The target, bacterial cell division protein ZapA from Bacillales: MQEAGKNRITVEIYGQQYRLSGSANVSHMRMVAGYVDDKMNEIGQGNTRLDTAKIAVLAAVNMADEYMRLKQEYEQLLKILQADGKGQSK

The starting design, a 68-residue minibinder: MTKEKVKEIAKEKFGIEIEGNSLLSAVILLALAFGEAITNPDIDEEDFEELLEALIELAEEVFNEEDD

Structure prediction before any mutation:
């Protein structure tokens, strides 16, 4: 195979298989794919009228929101650490 | 093409490619890209904003293709 220097895996997400490839770490790709699968299953259980593509969109929205919340919390933590000598809050 | 934009960003920024050219596969790849950003937060704000724009465009296509 000409892609011996590339990683290739097959993952199952919401009952369908996808072939992923590229330079990303294989274990990491598997973990992220599992996370997406978990999100889609949670959404699908609560929204039985949605097809797979709509469920995937909602999963992507949830993950984007999660990233923004984590980034905001990280920035707030940095502000607290920089203000540590002022005795404001914990 | 929004699908091609998602594929190019994911490949260049996160090193992930997905087989397929369907709308569903593009959305799955986008979700994977956000998952990578959460677990490996090296993505800059411009790249994240591009992914978010792509998400909005793909969401419109997905929800406009099917009636309730």
């Amino acid at each position: 195979m000409q892609e011996a220097g590339k990683n290739r895996i097959t993952v199952e997400i919401y009952g369908q298989q996808y072939r992923l490839s590229g330079s990303a770490n294989v274990s990491h790709m598997r973990m992220v794919a599992g996370y997406v699968d978990d999100k889609m299953n949670e959404i699908g259980q609560g929204n039985t009228r949605l097809d797979t593509a709509k469920i995937a969109v909602l999963a992507a929205v949830n993950m984007a929101d999660e990233y923004m919340r984590l980034k905001q919390e990280y920035e707030q933590l940095l502000k607290i650490l920089q203000a540590d000598g002022k005795g404001q809050s914990k | 093409m929004t699908k091609e934009k998602v594929k190019e960003i994911a490949k260049e920024k996160f090193g992930i490619e997905i087989e397929g050219n369907s709308l569903l596969s593009a959305v799955i790849l986008l979700a994977l890209a956000f998952g990578e950003a959460i677990t490996n937060p090296d993505i800059d704000e411009e790249d994240f904003e591009e992914l978010l724009e792509a998400l909005i465009e793909l969401a419109e296509e997905v929800f406009n293709e099917e009636d309730d």

The site on ZapA combines a strand around Y18 to S21 with a largely hydrophobic helical surface, spanning H28 to M40 and T52 to K71. The binder pairs a strand with the first and lays its second and third helices across the rest.

All structures and binding effects here are model predictions, and experiments might show something different. Each design mutates the parent sequence, meaning the best one so far. Residues belong to the binder unless marked as the target's.

## Design 1: E17K+V27D+V62Y

E17 forms a salt bridge with target K6. V27 rests against target A56 and V57, and V62 against target A53, K54 and V57.

The modelled interaction gets weaker. K17 keeps its backbone hydrogen bond but faces a like charge, while D27 brings a carboxylate to a nonpolar patch. Either could be costly. Y62 retains the valine's partners.

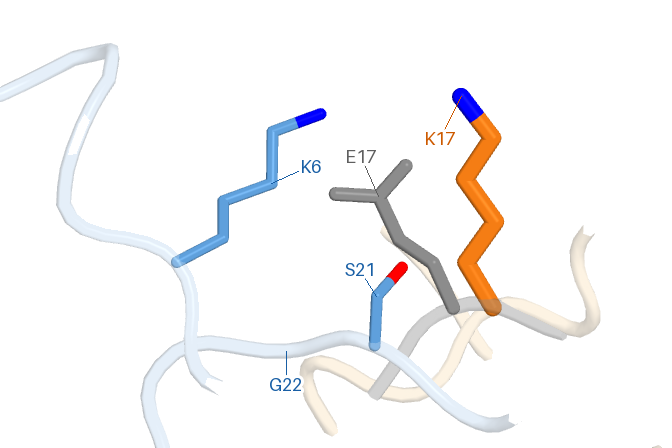
E17K near target K6 and S21, with the old side chain gray, the new one orange and target residues blue. Dashes in these pictures mark polar contacts in a single prediction; the text goes by what most predictions agree on, which may be fewer bonds.

## Design 2: V27I+A31S+F34Y

Along helix 2, V27 touches target A56 and V57, A31 meets target V36 and A60, and F34 covers target A60, M63 and A64.

These mutations weaken the modelled interaction. I27 and S31 keep their partners, but Y34 loses target A60. Hydroxyl groups may be poorly suited to this greasy surface.

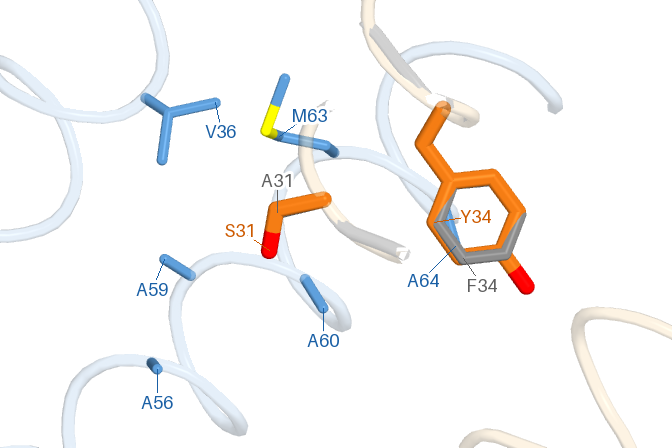
A31S and F34Y beside target V36, A60, M63 and A64.

## Design 3: E45W+L55T+A59L

In helix 3, E45 forms a salt bridge with target K71, L55 sits on target A60 and V61, and A59 grazes target V57.

The modelled interaction becomes much weaker. W45 reaches target Y67 and L59 meets target V57, but the salt bridge is gone and T55 hardly makes contact. The gains probably cannot repay those losses.

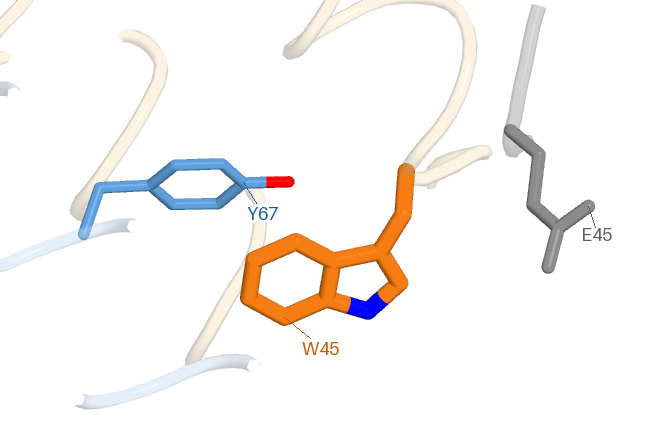
E45W and target Y67, with the old binder laid onto the new pose.

## Design 4: F34M+V62D+F63L

F34 lies over target A60, M63 and A64, while V62 and F63 share the patch around target K54 and V57.

The result is a far weaker modelled interaction. The binder cannot be placed reliably, so its new contacts are unknown. Burying a charge at position 62 is one plausible cause.

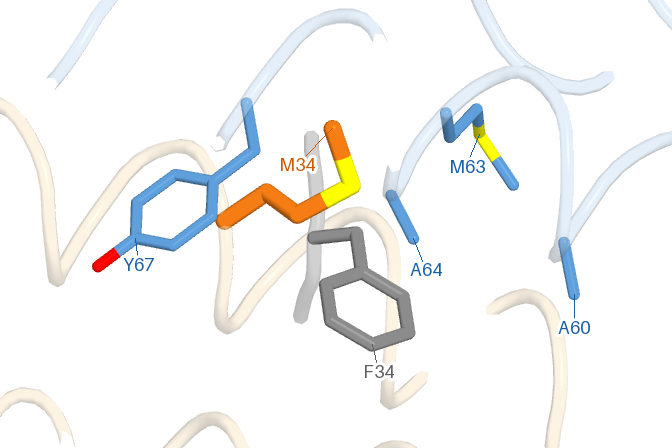
F34M with target A60, M63, A64 and Y67.

## Design 5: I16E+L24M+F63Y

I16, on the strand, touches target M29. L24 meets target T52 and A53, and F63 leans on target K54, V57 and L58.

The modelled interaction weakens sharply, leaving no dependable arrangement to inspect. The new charge or the longer side chain at position 24 might be responsible.

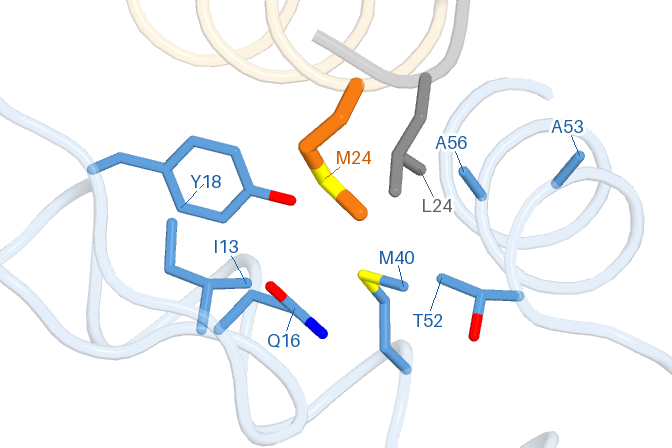
L24M among target Y18, M40, T52 and A53.

## Design 6: A31P+L32E+V62W

A31 contacts target V36 and A60, and L32 nestles among target L20, V32, A33 and V36. V62 lies by target V57.

Here the modelled interaction is much weaker, and the binder's placement is uncertain. Proline tends to break helices and glutamate is costly to bury, so helix 2 may suffer twice.

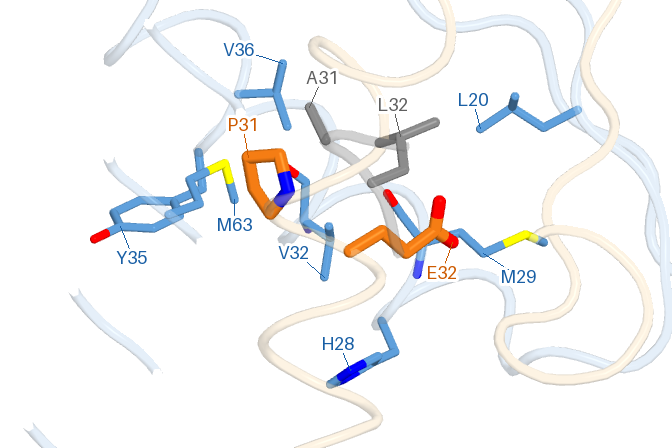
L32E and A31P near target L20, V32 and V36, with the variant laid onto the earlier pose.

## Design 7: F14Y+I18M+A37Q

F14 brushes target A24, I18 rests on target Y18 and L20, and A37 touches target Y67.

The modelled interaction holds about steady, and the parent sequence stays. M18 keeps the same partners. Q37 adds a hydrogen bond to target Y67, perhaps offset by losses such as the bond between E36 and target H28.

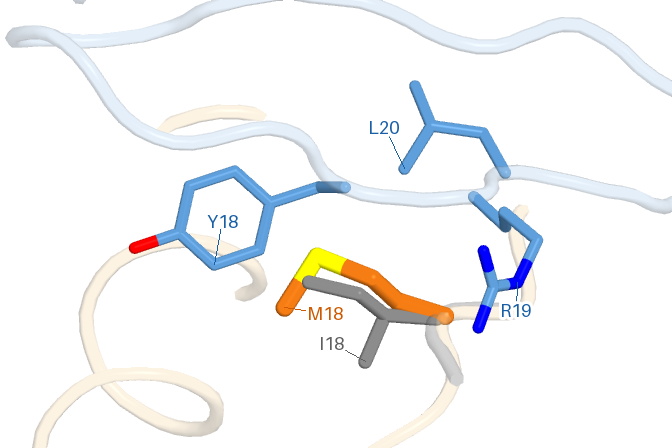
I18M against target Y18, R19 and L20.

## Design 8: G15M+F48I+F63D

G15 makes backbone hydrogen bonds with target S23 and A24. F48 contacts target Y67 and M68, and F63 covers target K54, V57 and L58.

Little changes in the modelled interaction, so the mutations are left behind. M15 preserves the backbone bonds, and L52 picks up target M68 as I48 lets go. D63 has no lasting contact, suggesting that the ring is dispensable in this combination.

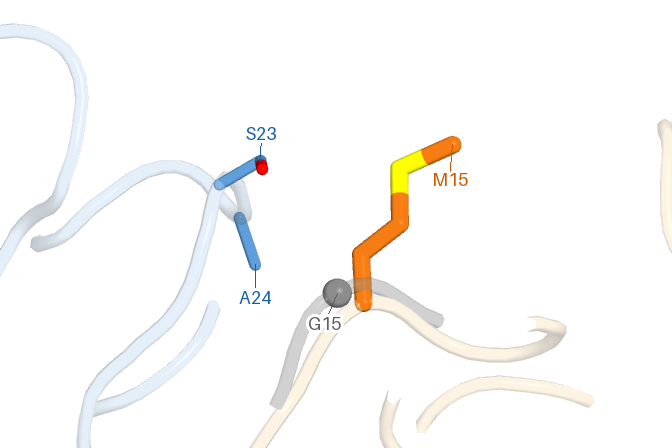
G15M beside target S23 and A24.

## Design 9: L24F+L32F+I38L

L24 touches target T52 and A53, L32 occupies the pocket by target L20 and V36, and I38 spans target M63, E66 and Y67.

The modelled interaction gets far weaker. Both rings find new partners, yet I28 loses target M40, G15 loses a backbone bond, and L38 retains only target Y67. The added bulk probably pushes neighbouring contacts apart.

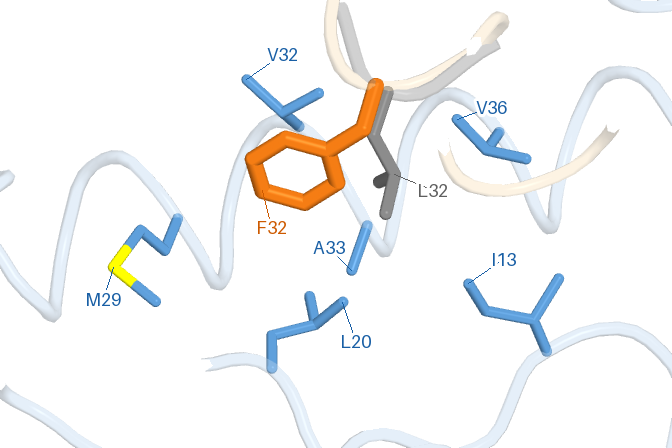
L32F among target L20, M29, V32 and A33.

## Design 10: E36A+N40D+A59D

E36 hydrogen-bonds to target H28, which N40 only skims. A59 lightly touches target V57.

The modelled interaction is essentially unchanged, and the parent sequence remains. A36 gives up the hydrogen bond, while D59 settles against target V57. That bond appears to be optional.

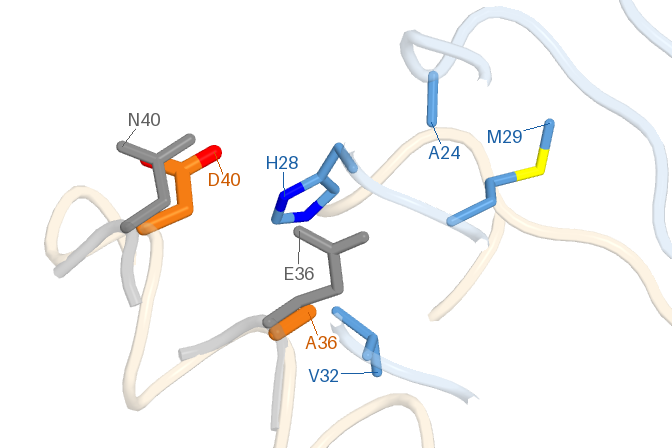
E36A and N40D near target H28 and V32.

## Design 11: L24I+I28V+L32R

L24 sits by target T52 and A53, I28 contacts target I13, Y18 and M40, and L32 fills the adjoining hydrophobic pocket.

A much weaker modelled interaction follows, with no trustworthy binding geometry. As in design 6, a charge at position 32 is a likely culprit, though it is not tested alone.

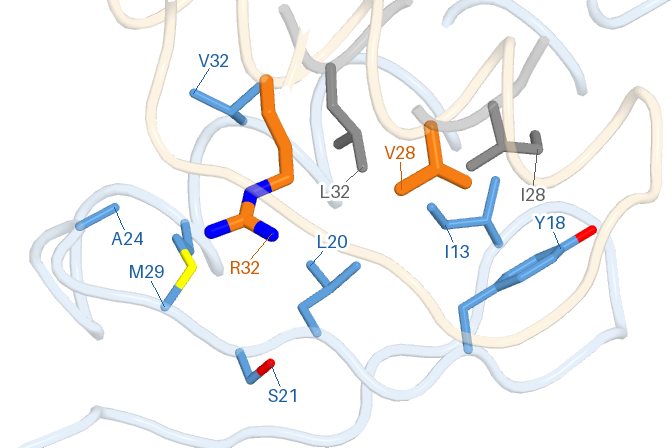
L32R and I28V near target I13, Y18, L20 and V32, with the variant laid onto the earlier pose.

## Design 12: V27A+A37V+I38V

V27 meets target A56 and V57. Further along helix 2, A37 touches target Y67, and I38 reaches target M63, E66 and Y67.

The modelled interaction gets stronger, making this the new parent sequence. A27 now contacts target A53, and V37 stays on target Y67. V38 and T39 gain target Y35, and P41 gains target Y67. A smaller residue at 27 may let the helix settle toward these tyrosines, but the three mutations share the credit.

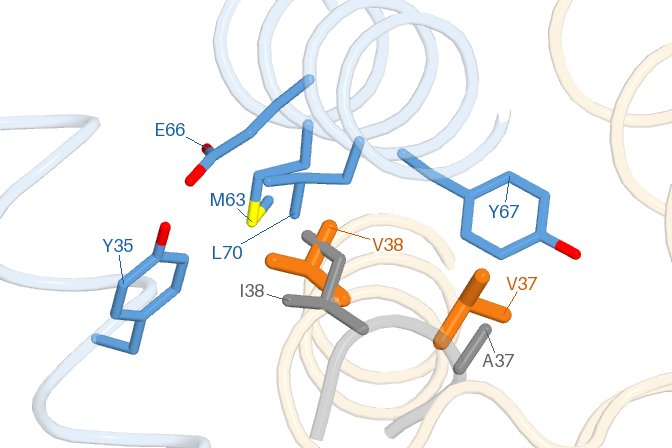
I38V and A37V with target Y35, M63, E66 and Y67.

## Design 13: F14Y+A31M+E36I

In the new parent sequence, F14 grazes target A24, A31 touches target V36, and E36 hydrogen-bonds to target H28.

This combination makes the modelled interaction weaker. M31 extends to target M40, A56 and M63, among others, but F34 and V38 lose contacts, and I36 cannot keep the hydrogen bond. Methionine may prop the helix away from the surface.

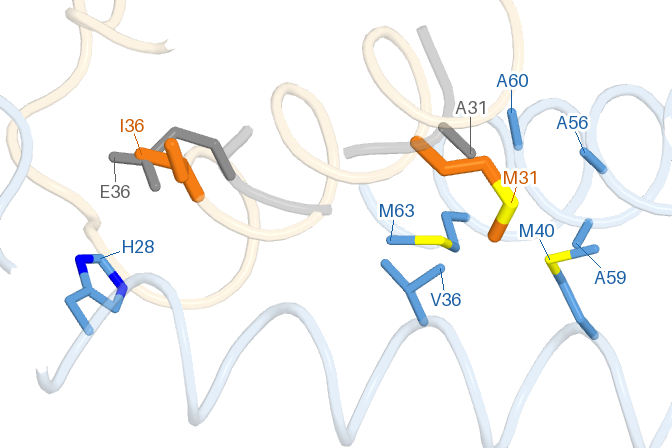
A31M and E36I near target H28, V36, M40 and M63.

## Design 14: V37I+L58K+F63A

V37 rests on target Y67, L58 has no regular partner, and F63 lies across target K54, V57 and L58.

The modelled interaction weakens greatly. I37 keeps its partner, K58 just reaches target V57, and A63 loses contact. V38, T39 and V62 also shed contacts. Since design 8 tolerates losing F63, the missing ring is an incomplete explanation.

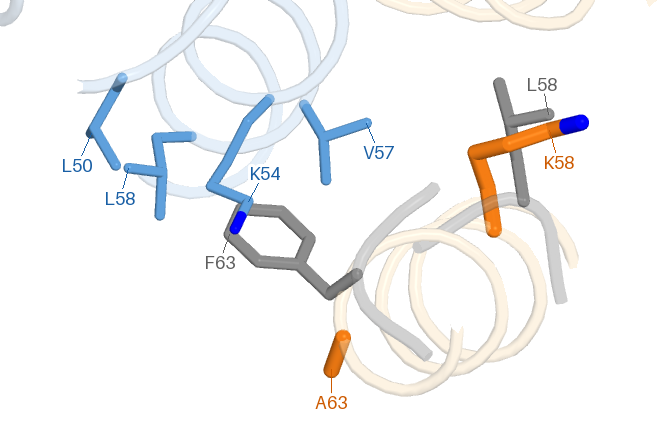
F63A and L58K beside target K54, V57 and L58.

## Design 15: E17F+A27I+V37M

E17 pairs with target K6 and bonds through its backbone to target S21. A27 touches target A53, and V37 meets target Y67.

The modelled interaction comes out far weaker, and the binder's position is unresolved. Phenylalanine cannot form the salt bridge, and isoleucine may crowd position 27.

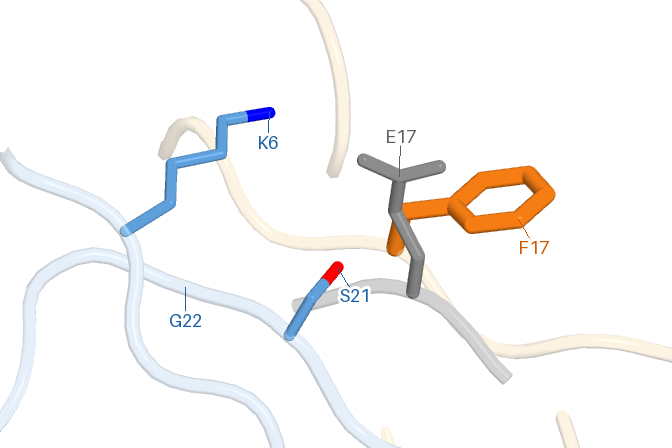
E17F near target K6, S21 and G22.

## Design 16: I16A+L24F+A27V

I16 skims target S21 and A24. L24 contacts target T52 and shares target A53 with A27.

The modelled interaction gets much weaker, with no reliable structure to read. The starting design accommodates V27, so suspicion leans toward F24, also present in design 9, or their combined bulk.

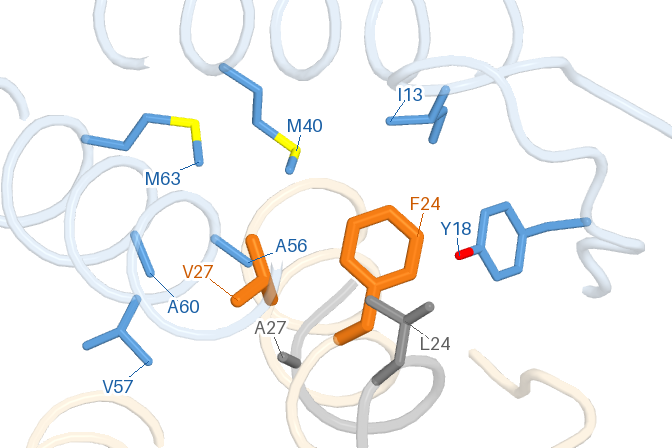
L24F and A27V among target Y18, M40, A56 and V57.

## Design 17: E36R+V37A+I43V

E36 hydrogen-bonds to target H28, while V37 and I43 both lean on target Y67.

The modelled interaction stays about level, and the parent sequence is retained. R36 also bonds to target H28, A37 still touches target Y67, and V43 nearly loses it. This hints that A37V is not the main source of the gain in design 12.

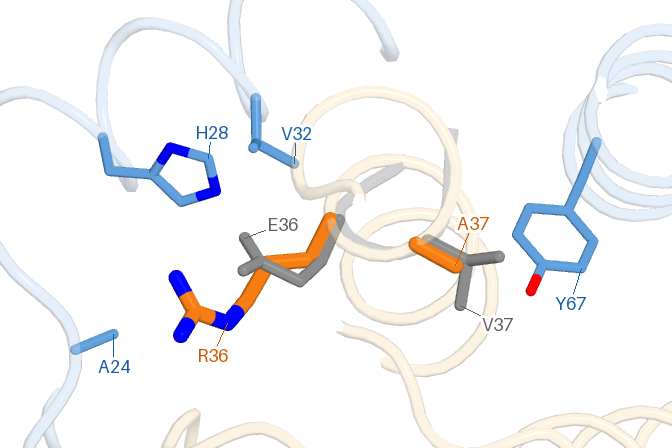
E36R and V37A with target H28 and Y67.

## Design 18: M1S+F63W+E65R

M1 and E65, near the chain ends, have no consistent target contact. F63 covers target K54, V57 and L58.

The modelled interaction strengthens, and all three mutations are kept. W63 presents a larger ring to the same partners, R65 brushes target K54, and S1 stays free. Tryptophan is a plausible contributor, although the charge change may matter too.

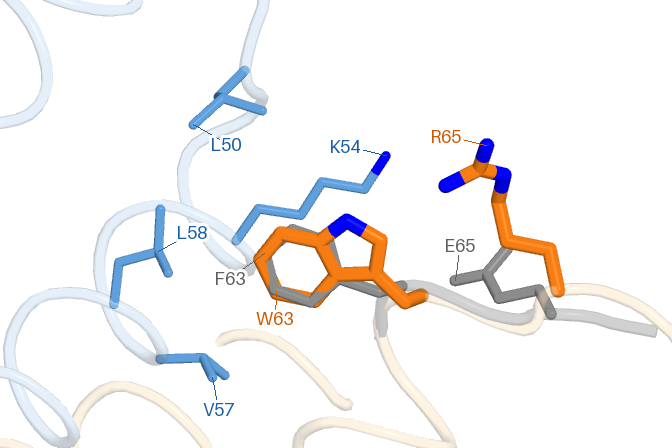
F63W and E65R near target L50, K54, V57 and L58.

## What the predictions favor

Design 18 is the best overall, carrying M1S+V27A+A37V+I38V+F63W+E65R. Its interface is confidently predicted, and its modelled interaction is far stronger than that of the starting design.

The final sequence: STKEKVKEIAKEKFGIEIEGNSLLSAAILLALAFGEVVTNPDIDEEDFEELLEALIELAEEVWNREDD

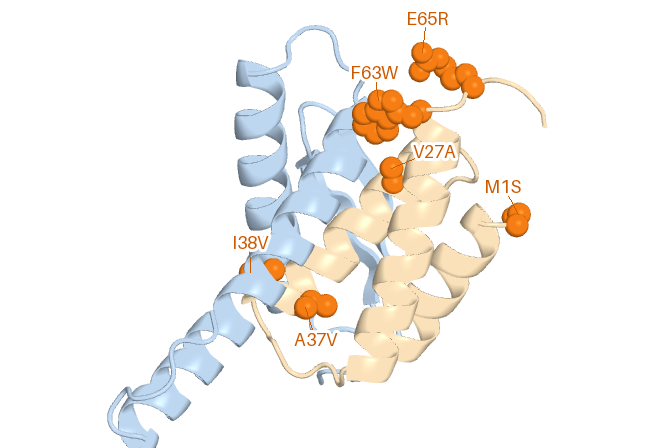
The final complex, with the target pale blue, the binder pale orange and side chains that differ from the start as orange spheres.

The predictions favor a binder that pairs its backbone with ZapA through positions 15, 17 and 19, with a hydrophobic residue at 18 against target Y18 and L20. Helix 2 supplies the nonpolar core: medium aliphatic side chains at 24, 28 and 32, alanines at 27 and 31, and phenylalanine at 34. Compact residues at 37 and 38 suit target Y67 and Y35.

On helix 3, the favored pattern keeps E45 opposite target K71, L55 and V62 on the hydrophobic surface, and tryptophan at 63. Positions 36 and 48 also make contact but appear more forgiving.

The predictions argue against charges at 27, 32 and 62, large rings at 24 and 32, and proline or extra bulk at 31. Because the mutations come in groups, each preference is an inference. Together they suggest that a side chain's extra contacts help little when its neighbours lose theirs.